The target is an IrrE N-terminal-like domain-containing protein. The site in question spans several strands and their neighboring loops, with hydrophobic side chains lying among charged ones.

Target sequence: MGLRVDEVPLDDDWPHGLWVPERRQIILRHGLDRITRRCVLAHELGHAHHRDMRSGFDSIDSRAERRADAFAALLLISPAEYALAEELHGPGVAGLAHALDVTPHLIRVWRGEHERKAP

We start from a helical minibinder of 94 residues: LSEVVYIAAALIRDRFLRLIAKLRKNPGLTKKEIKEEWEKFEKKAYKFAEKLFEFAEERGKAHVSKEEFLKQVKKLLEELRKLYDEKVKEIFYN

Here is the predicted structure of the unmutated complex.
Amino acid sequence: MGLRVDEVPLDDDWPHGLWVPERRQIILRHGLDRITRRCVLAHELGHAHHRDMRSGFDSIDSRAERRADAFAALLLISPAEYALAEELHGPGVAGLAHALDVTPHLIRVWRGEHERKAP
Amino acid sequence: LSEVVYIAAALIRDRFLRLIAKLRKNPGLTKKEIKEEWEKFEKKAYKFAEKLFEFAEERGKAHVSKEEFLKQVKKLLEELRKLYDEKVKEIFYN
């Protein structure tokens, strides 16, 4: 069956989103602006795609977080769109984030993925 | 159990794991500071739980009394306190 997506009133002290594997559920912060919500949802979909599991001793797994970030960046930013945006707006992260409708964080993630994936 | 209880539990467990990660990254914490970290976490967890319950209640989705909801939150925090003590020993005093 499909995933559940629920919004809850998270404070600044809490994550913007959470993947809950045992319930097949994504929890998002209520009231996020459109771009942030889009990026956070894509990140949590990365956890769902990779079937990331929580463990009692190591459920904050930096590798799993990096994979979820990479998933979100690759889902939301195509190489063709990135190349065009860079030609039109230059290589500045803030300008590219605005042009590509994502957070600056995901621009940095996307760049890292494409540097590491050189043949 | 009610959906609101499951959501609270998931978020509180996530915050707890972030607390444990913080302890691992800060091996110089004193016993007093380790105790204070738990107390801060516990206060925030209860404050969040009350906010979440109000949010669910406003939407007609609580489906459990506030008293029963908070009883379940307390039970979870008691379980997490035991795990906290175990993890503190592993991180600082093994």

Every structure here, and every verdict on whether a mutation helps, harms or preserves binding, comes from computation rather than measurement. Each design is built on and compared with the current lead, the best design so far.

Problem: Is binding gained or reduced with K87W?

Solution: Neither; predicted binding is about the same. K87, in the binder's third helix, rests against target F57, while tryptophan finds no lasting partner. That contact seems dispensable, and the starting design remains the current lead.

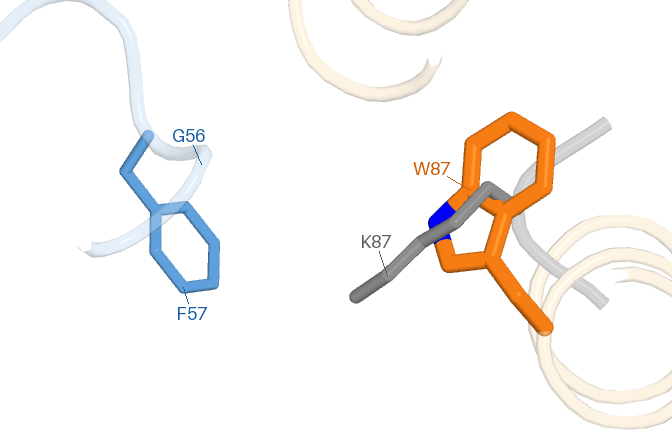
K87W near target G56 and F57, with the old side chain in gray, the new one in orange and target residues in blue. Dashes in these pictures mark polar contacts in a single prediction; some don't hold up in repeat predictions, and the text doesn't count them.

Problem: Does E3R make this a weaker binder?

Solution: Yes, it is predicted to be weaker. E3, in the binder's first helix, forms salt bridges with target R4 and R23 and a hydrogen bond to target Q25, though it also lies near the target's acidic D6. With arginine, the binder cannot be placed reliably, plausibly because positive charges now face each other.

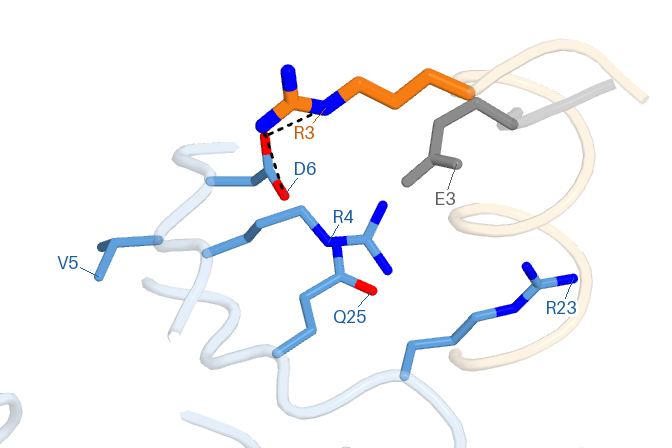
E3R with target R4, D6, R23 and Q25.

Problem: Would Y6F/R15I hurt how the binder sticks?

Solution: Yes, it is predicted to hurt. On the first helix, Y6 leans on target R23, while R15 lies against target D13 and W14 and hydrogen-bonds to the D13 backbone. Both mutations remove polar groups, and no dependable binding arrangement emerges. We cannot assign the loss to either alone.

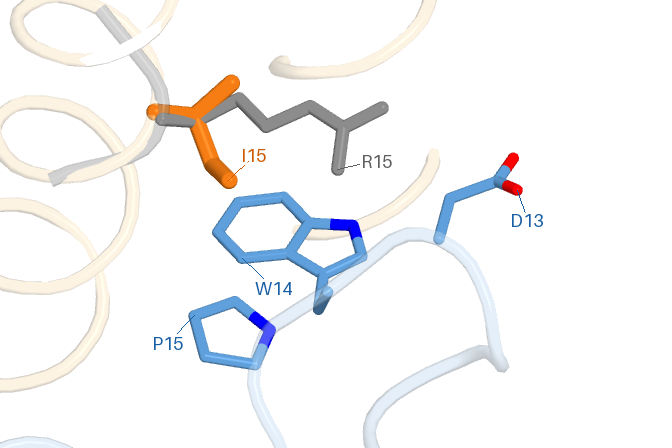
R15I with target D13, W14 and P15.

Problem: Consider R15F. Is it worth making?

Solution: Not for binding; no real change is expected. Phenylalanine keeps the contact with target W14 but lets go of target D13, which also loses its salt bridge to binder K44. Packing between the aromatic side chains may make up the difference.

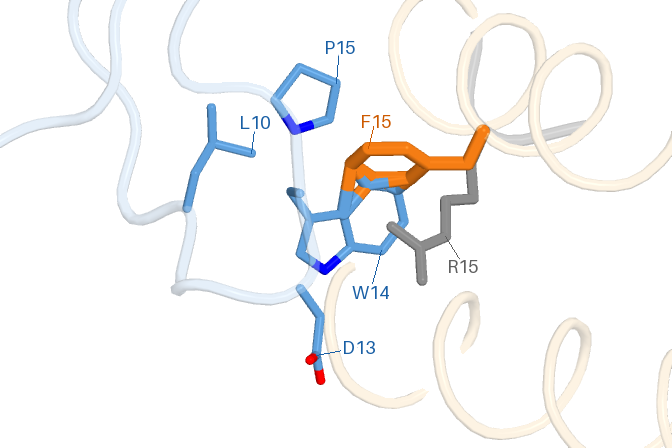
R15F with target L10, D13, W14 and P15.

Problem: Does binding rise or fall with E3W?

Solution: It is predicted to fall, and the binder's position becomes uncertain. Tryptophan is bulky and uncharged, so it cannot replace the salt bridges to target R4 and R23. Merely avoiding a positive charge here appears insufficient.

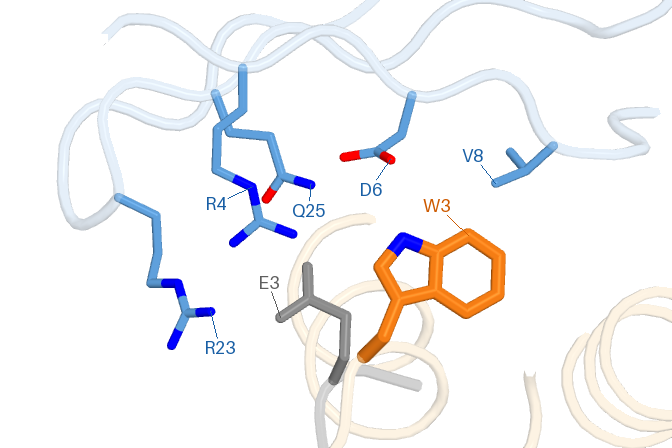
E3W with target R4, D6, R23 and Q25.

Problem: Does R15F/K44M weaken the binder?

Solution: Yes, modelled binding is weaker, with no convincing complex. The mutations remove both R15's hydrogen bond to target D13 and the salt bridge that K44 offers it from the binder's second helix. R15F alone is neutral, which implicates methionine in this pairing. Yet R15F alone also loses that bridge, so the contacts do not explain the drop.

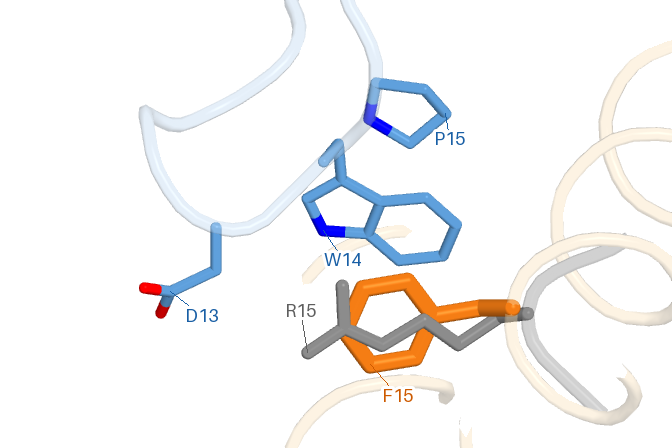
The R15F mutation of this pair, with target D13, W14 and P15.

Problem: Would L11Y loosen the binder's hold?

Solution: Yes, that is the prediction. L11, on the first helix, nestles into a hydrophobic patch formed by target L10, W14 and I27. Tyrosine leaves the docking unresolved, probably because its large ring and hydroxyl fit that space poorly.

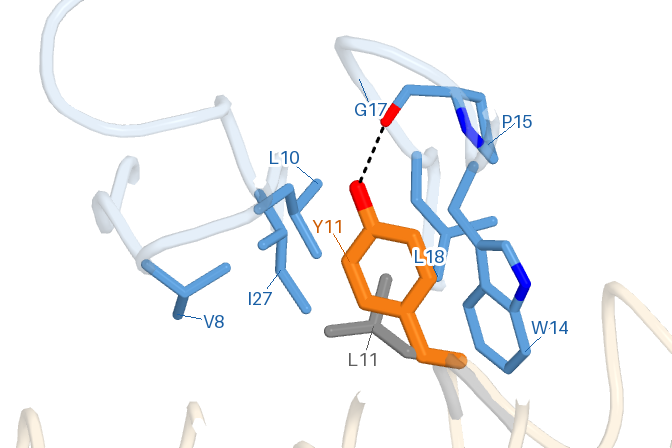
L11Y among target V8, L10, W14, L18 and I27.

Problem: What about F55I? Is it worthwhile?

Solution: Probably not; binding is predicted to fall. F55, on the second helix, sits against the rings of target P9 and H30. Isoleucine is also hydrophobic but gives no trustworthy placement, suggesting that the reach or flat face of phenylalanine matters.

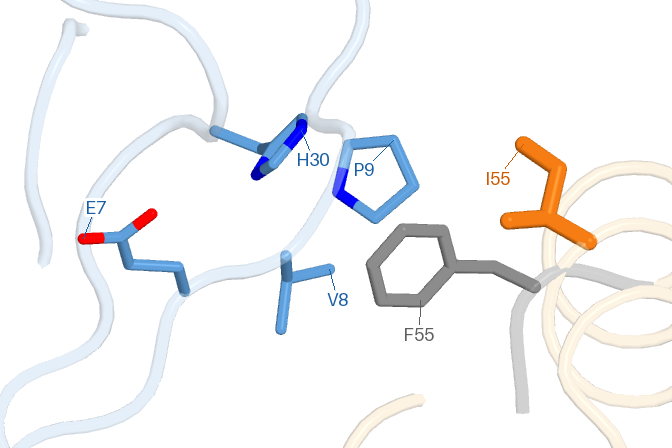
F55I with target E7, V8, P9 and H30.

Problem: Is binding gained or reduced with E3D?

Solution: Neither; computed binding holds about level. Aspartate keeps the salt bridges to target R4 and R23 without the hydrogen bond to target Q25. Elsewhere, binder I7 meets target I27, and binder K87 leaves target F57. Negative charge seems to matter more than length, and the current lead keeps E3.

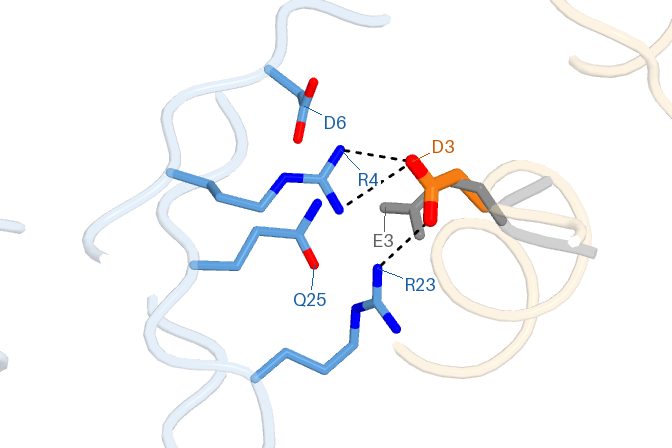
E3D with target R4, D6, R23 and Q25.

Problem: Does F48Y make this a weaker binder?

Solution: No, predicted binding is essentially unchanged. F48, on the second helix, contacts target L10 and W14. Tyrosine retains only W14, while binder R24 gains a salt bridge to target D58. Either aromatic ring appears acceptable, and F48 stays.

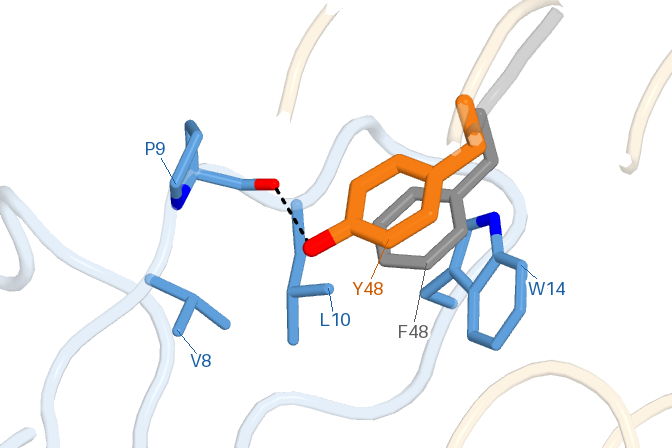
F48Y with target V8, P9, L10 and W14.

Problem: Would F55N hurt binding?

Solution: Yes, it is expected to hurt. With asparagine, the model cannot settle where the binder sits. A small polar amide probably cannot supply the broad surface that phenylalanine lays against target P9 and H30.

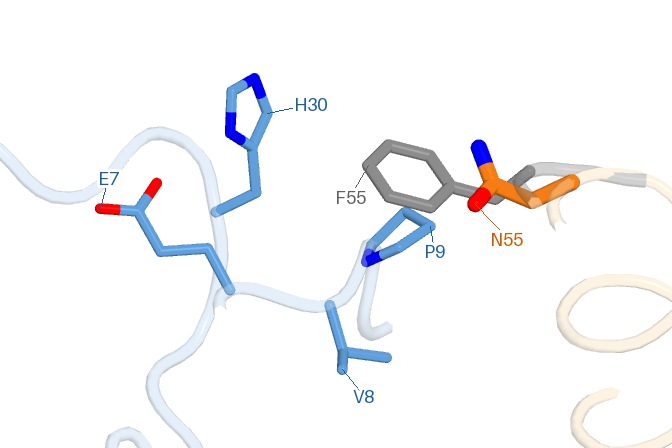
F55N with target E7, V8, P9 and H30.

Problem: Suppose we make E3Y. Does it pay?

Solution: Probably not; a loss of binding is predicted, and the bound arrangement is unclear. Tyrosine can form hydrogen bonds but has no charge to pair with target R4 and R23. Of the replacements at binder position 3, only the acidic one holds up.

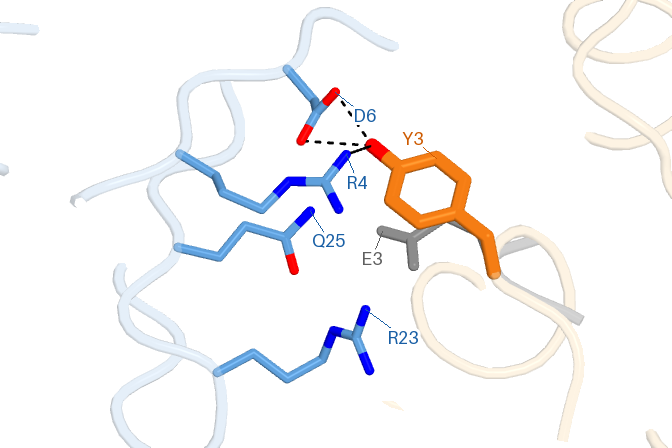
E3Y with target R4, D6, R23 and Q25.

Problem: Does R15Q raise or lower binding?

Solution: It raises predicted binding. Glutamine stays against target W14 and gives up arginine's contacts with target D13. Binder K44 takes over the hydrogen bond to that residue's backbone and also reaches target W14, so the shorter, neutral glutamine may be making room for it. This design becomes the current lead.

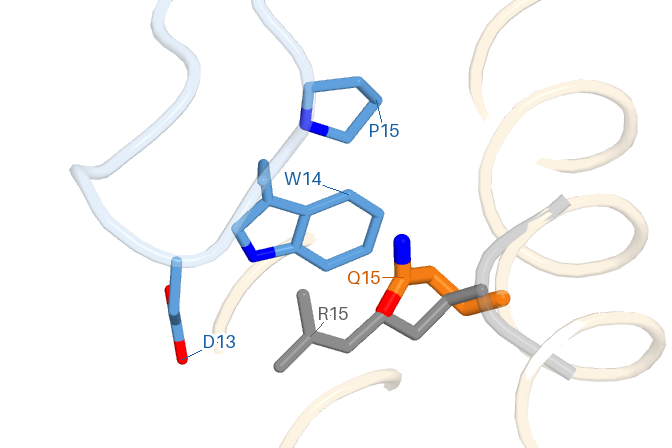
R15Q with target D13, W14 and P15.

Problem: Does L52A weaken the binder?

Solution: Yes, computed binding is weaker. L52, on the second helix, covers target V8, whereas alanine only grazes target P9. Binder L11 picks up target V8, and binder I7 meets target D6 and I27, but these contacts apparently do not replace the lost hydrophobic bulk.

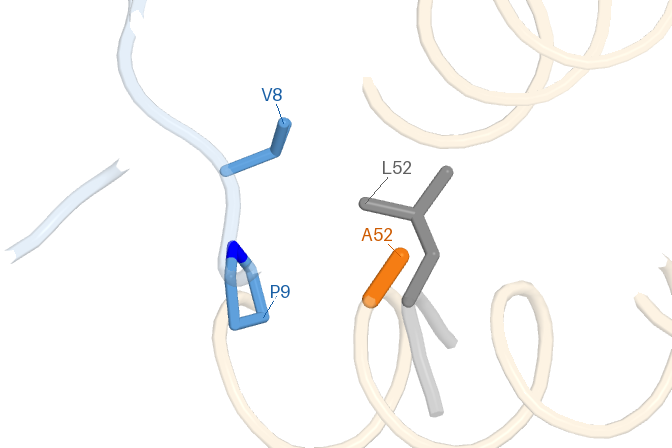
L52A with target V8 and P9.

Problem: Would L11V/K44G hurt how the binder sticks?

Solution: No, it is actually predicted to help. Valine keeps leucine's contacts with target L10, W14 and I27, dropping one that the current lead makes with target L18. Glycine gives up all of K44's interactions with target D13 and only brushes target W14. Binder R18 gains contact with target P15, while binder K51 loses a salt bridge to target D11.

Smaller residues might let the helices settle more comfortably, but the contacts do not clearly explain the gain, and neither mutation can be credited alone. Both join R15Q in the current lead.

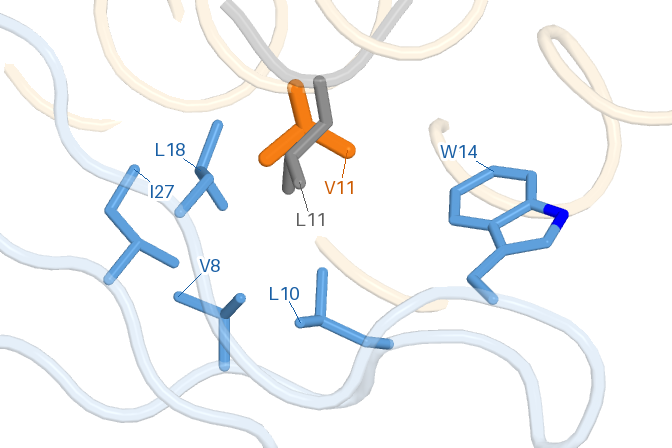
L11V among target V8, L10, W14, L18 and I27.

Problem: Consider R24N. Is it worth making?

Solution: Not for binding; little change is expected. In the current lead, R24 on the first helix forms a salt bridge with target D58 and a hydrogen bond to its backbone. Asparagine merely skims target F57. Those polar bonds may be worth little because water competes for them. R24 stays.

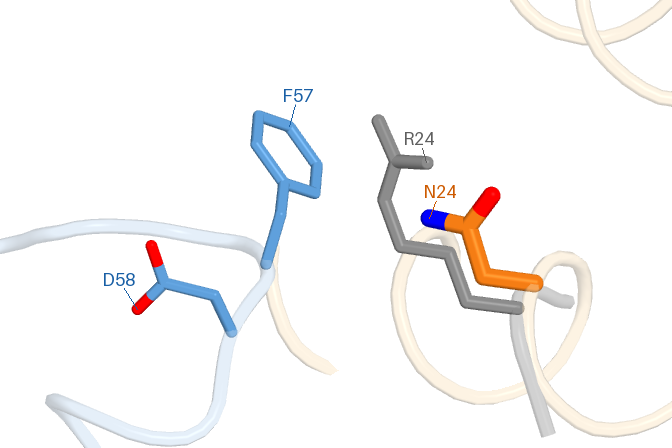
R24N with target F57 and D58.

Problem: Is binding gained or reduced with I7E/F16V?

Solution: Reduced, by prediction. On the first helix, I7 lightly touches target V8, Q25 and I27, and F16 rests on target F57. Glutamate brings a negative charge close to target D6, while valine holds no stable contact. Repulsion, lost aromatic packing or both could be responsible.

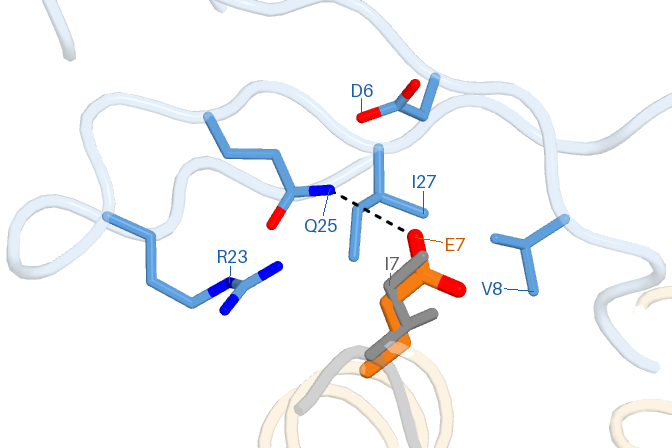
I7E with target D6, V8, Q25 and I27.

Problem: Does F55K make this a weaker binder?

Solution: Yes, it is predicted to be far weaker. Lysine still lies against target H30 and even hydrogen-bonds to it, but the contact with target P9 disappears. Together with the isoleucine and asparagine results, this suggests that the site favors a ring spanning both residues.

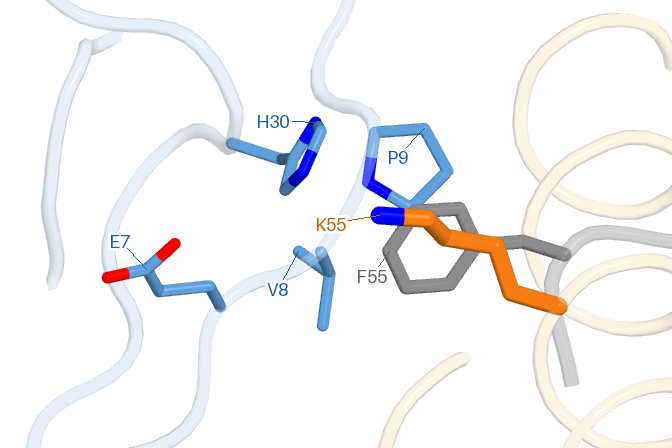
F55K with target E7, V8, P9 and H30.

Problem: Would Y6L loosen the binder's hold?

Solution: No, it is expected to strengthen it. Leucine lies against target R23 as tyrosine does, and may suit the aliphatic part of that arginine better. Further along the first helix, R24 gains a hydrogen bond to the backbone of target G56, binder R18 meets target R54 despite their like charges, and binder L17 leaves target F57. The benefit may therefore involve a shift of the whole helix. Y6L is carried forward.

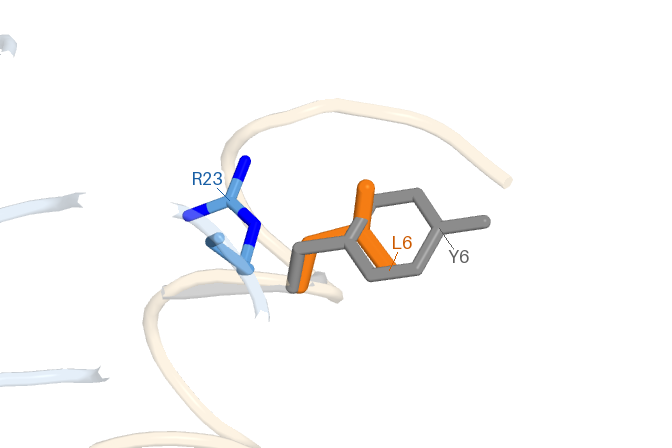
Y6L beside target R23.

The best design overall is Y6L/L11V/R15Q/K44G. It is predicted to bind far better than the starting design, and its interface is modelled with confidence.

Final sequence: LSEVVLIAAAVIRDQFLRLIAKLRKNPGLTKKEIKEEWEKFEKGAYKFAEKLFEFAEERGKAHVSKEEFLKQVKKLLEELRKLYDEKVKEIFYN

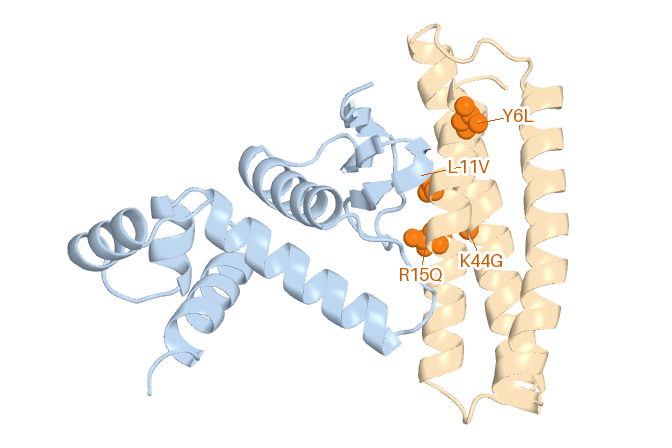
The final complex, with the target in pale blue, the binder in pale orange and side chains that differ from the start as orange spheres.

What, then, does this target want from a binder? Along the first helix, the predictions favor an acid at position 3 facing target R4 and R23, leucine at 6 against target R23, and a modest aliphatic side chain at 11 for target L10, W14 and I27. They prefer glutamine at 15, beside target W14, and favor valine at 11 paired with glycine at 44. Binder A10 on target V20 and the salt bridge from binder D14 to target R54 appear in both the starting and final designs, though neither is tested.

Along the second helix, the predictions favor hydrophobic coverage: an aromatic ring at 48 against target W14, leucine at 52 over target V8, and especially phenylalanine at 55 across target P9 and H30. Binder positions 24 and 87 appear more forgiving. The changes they argue against are losing the negative charge at 3, placing tyrosine at 11, shrinking 52 to alanine and removing the ring at 55, even in exchange for a hydrogen bond.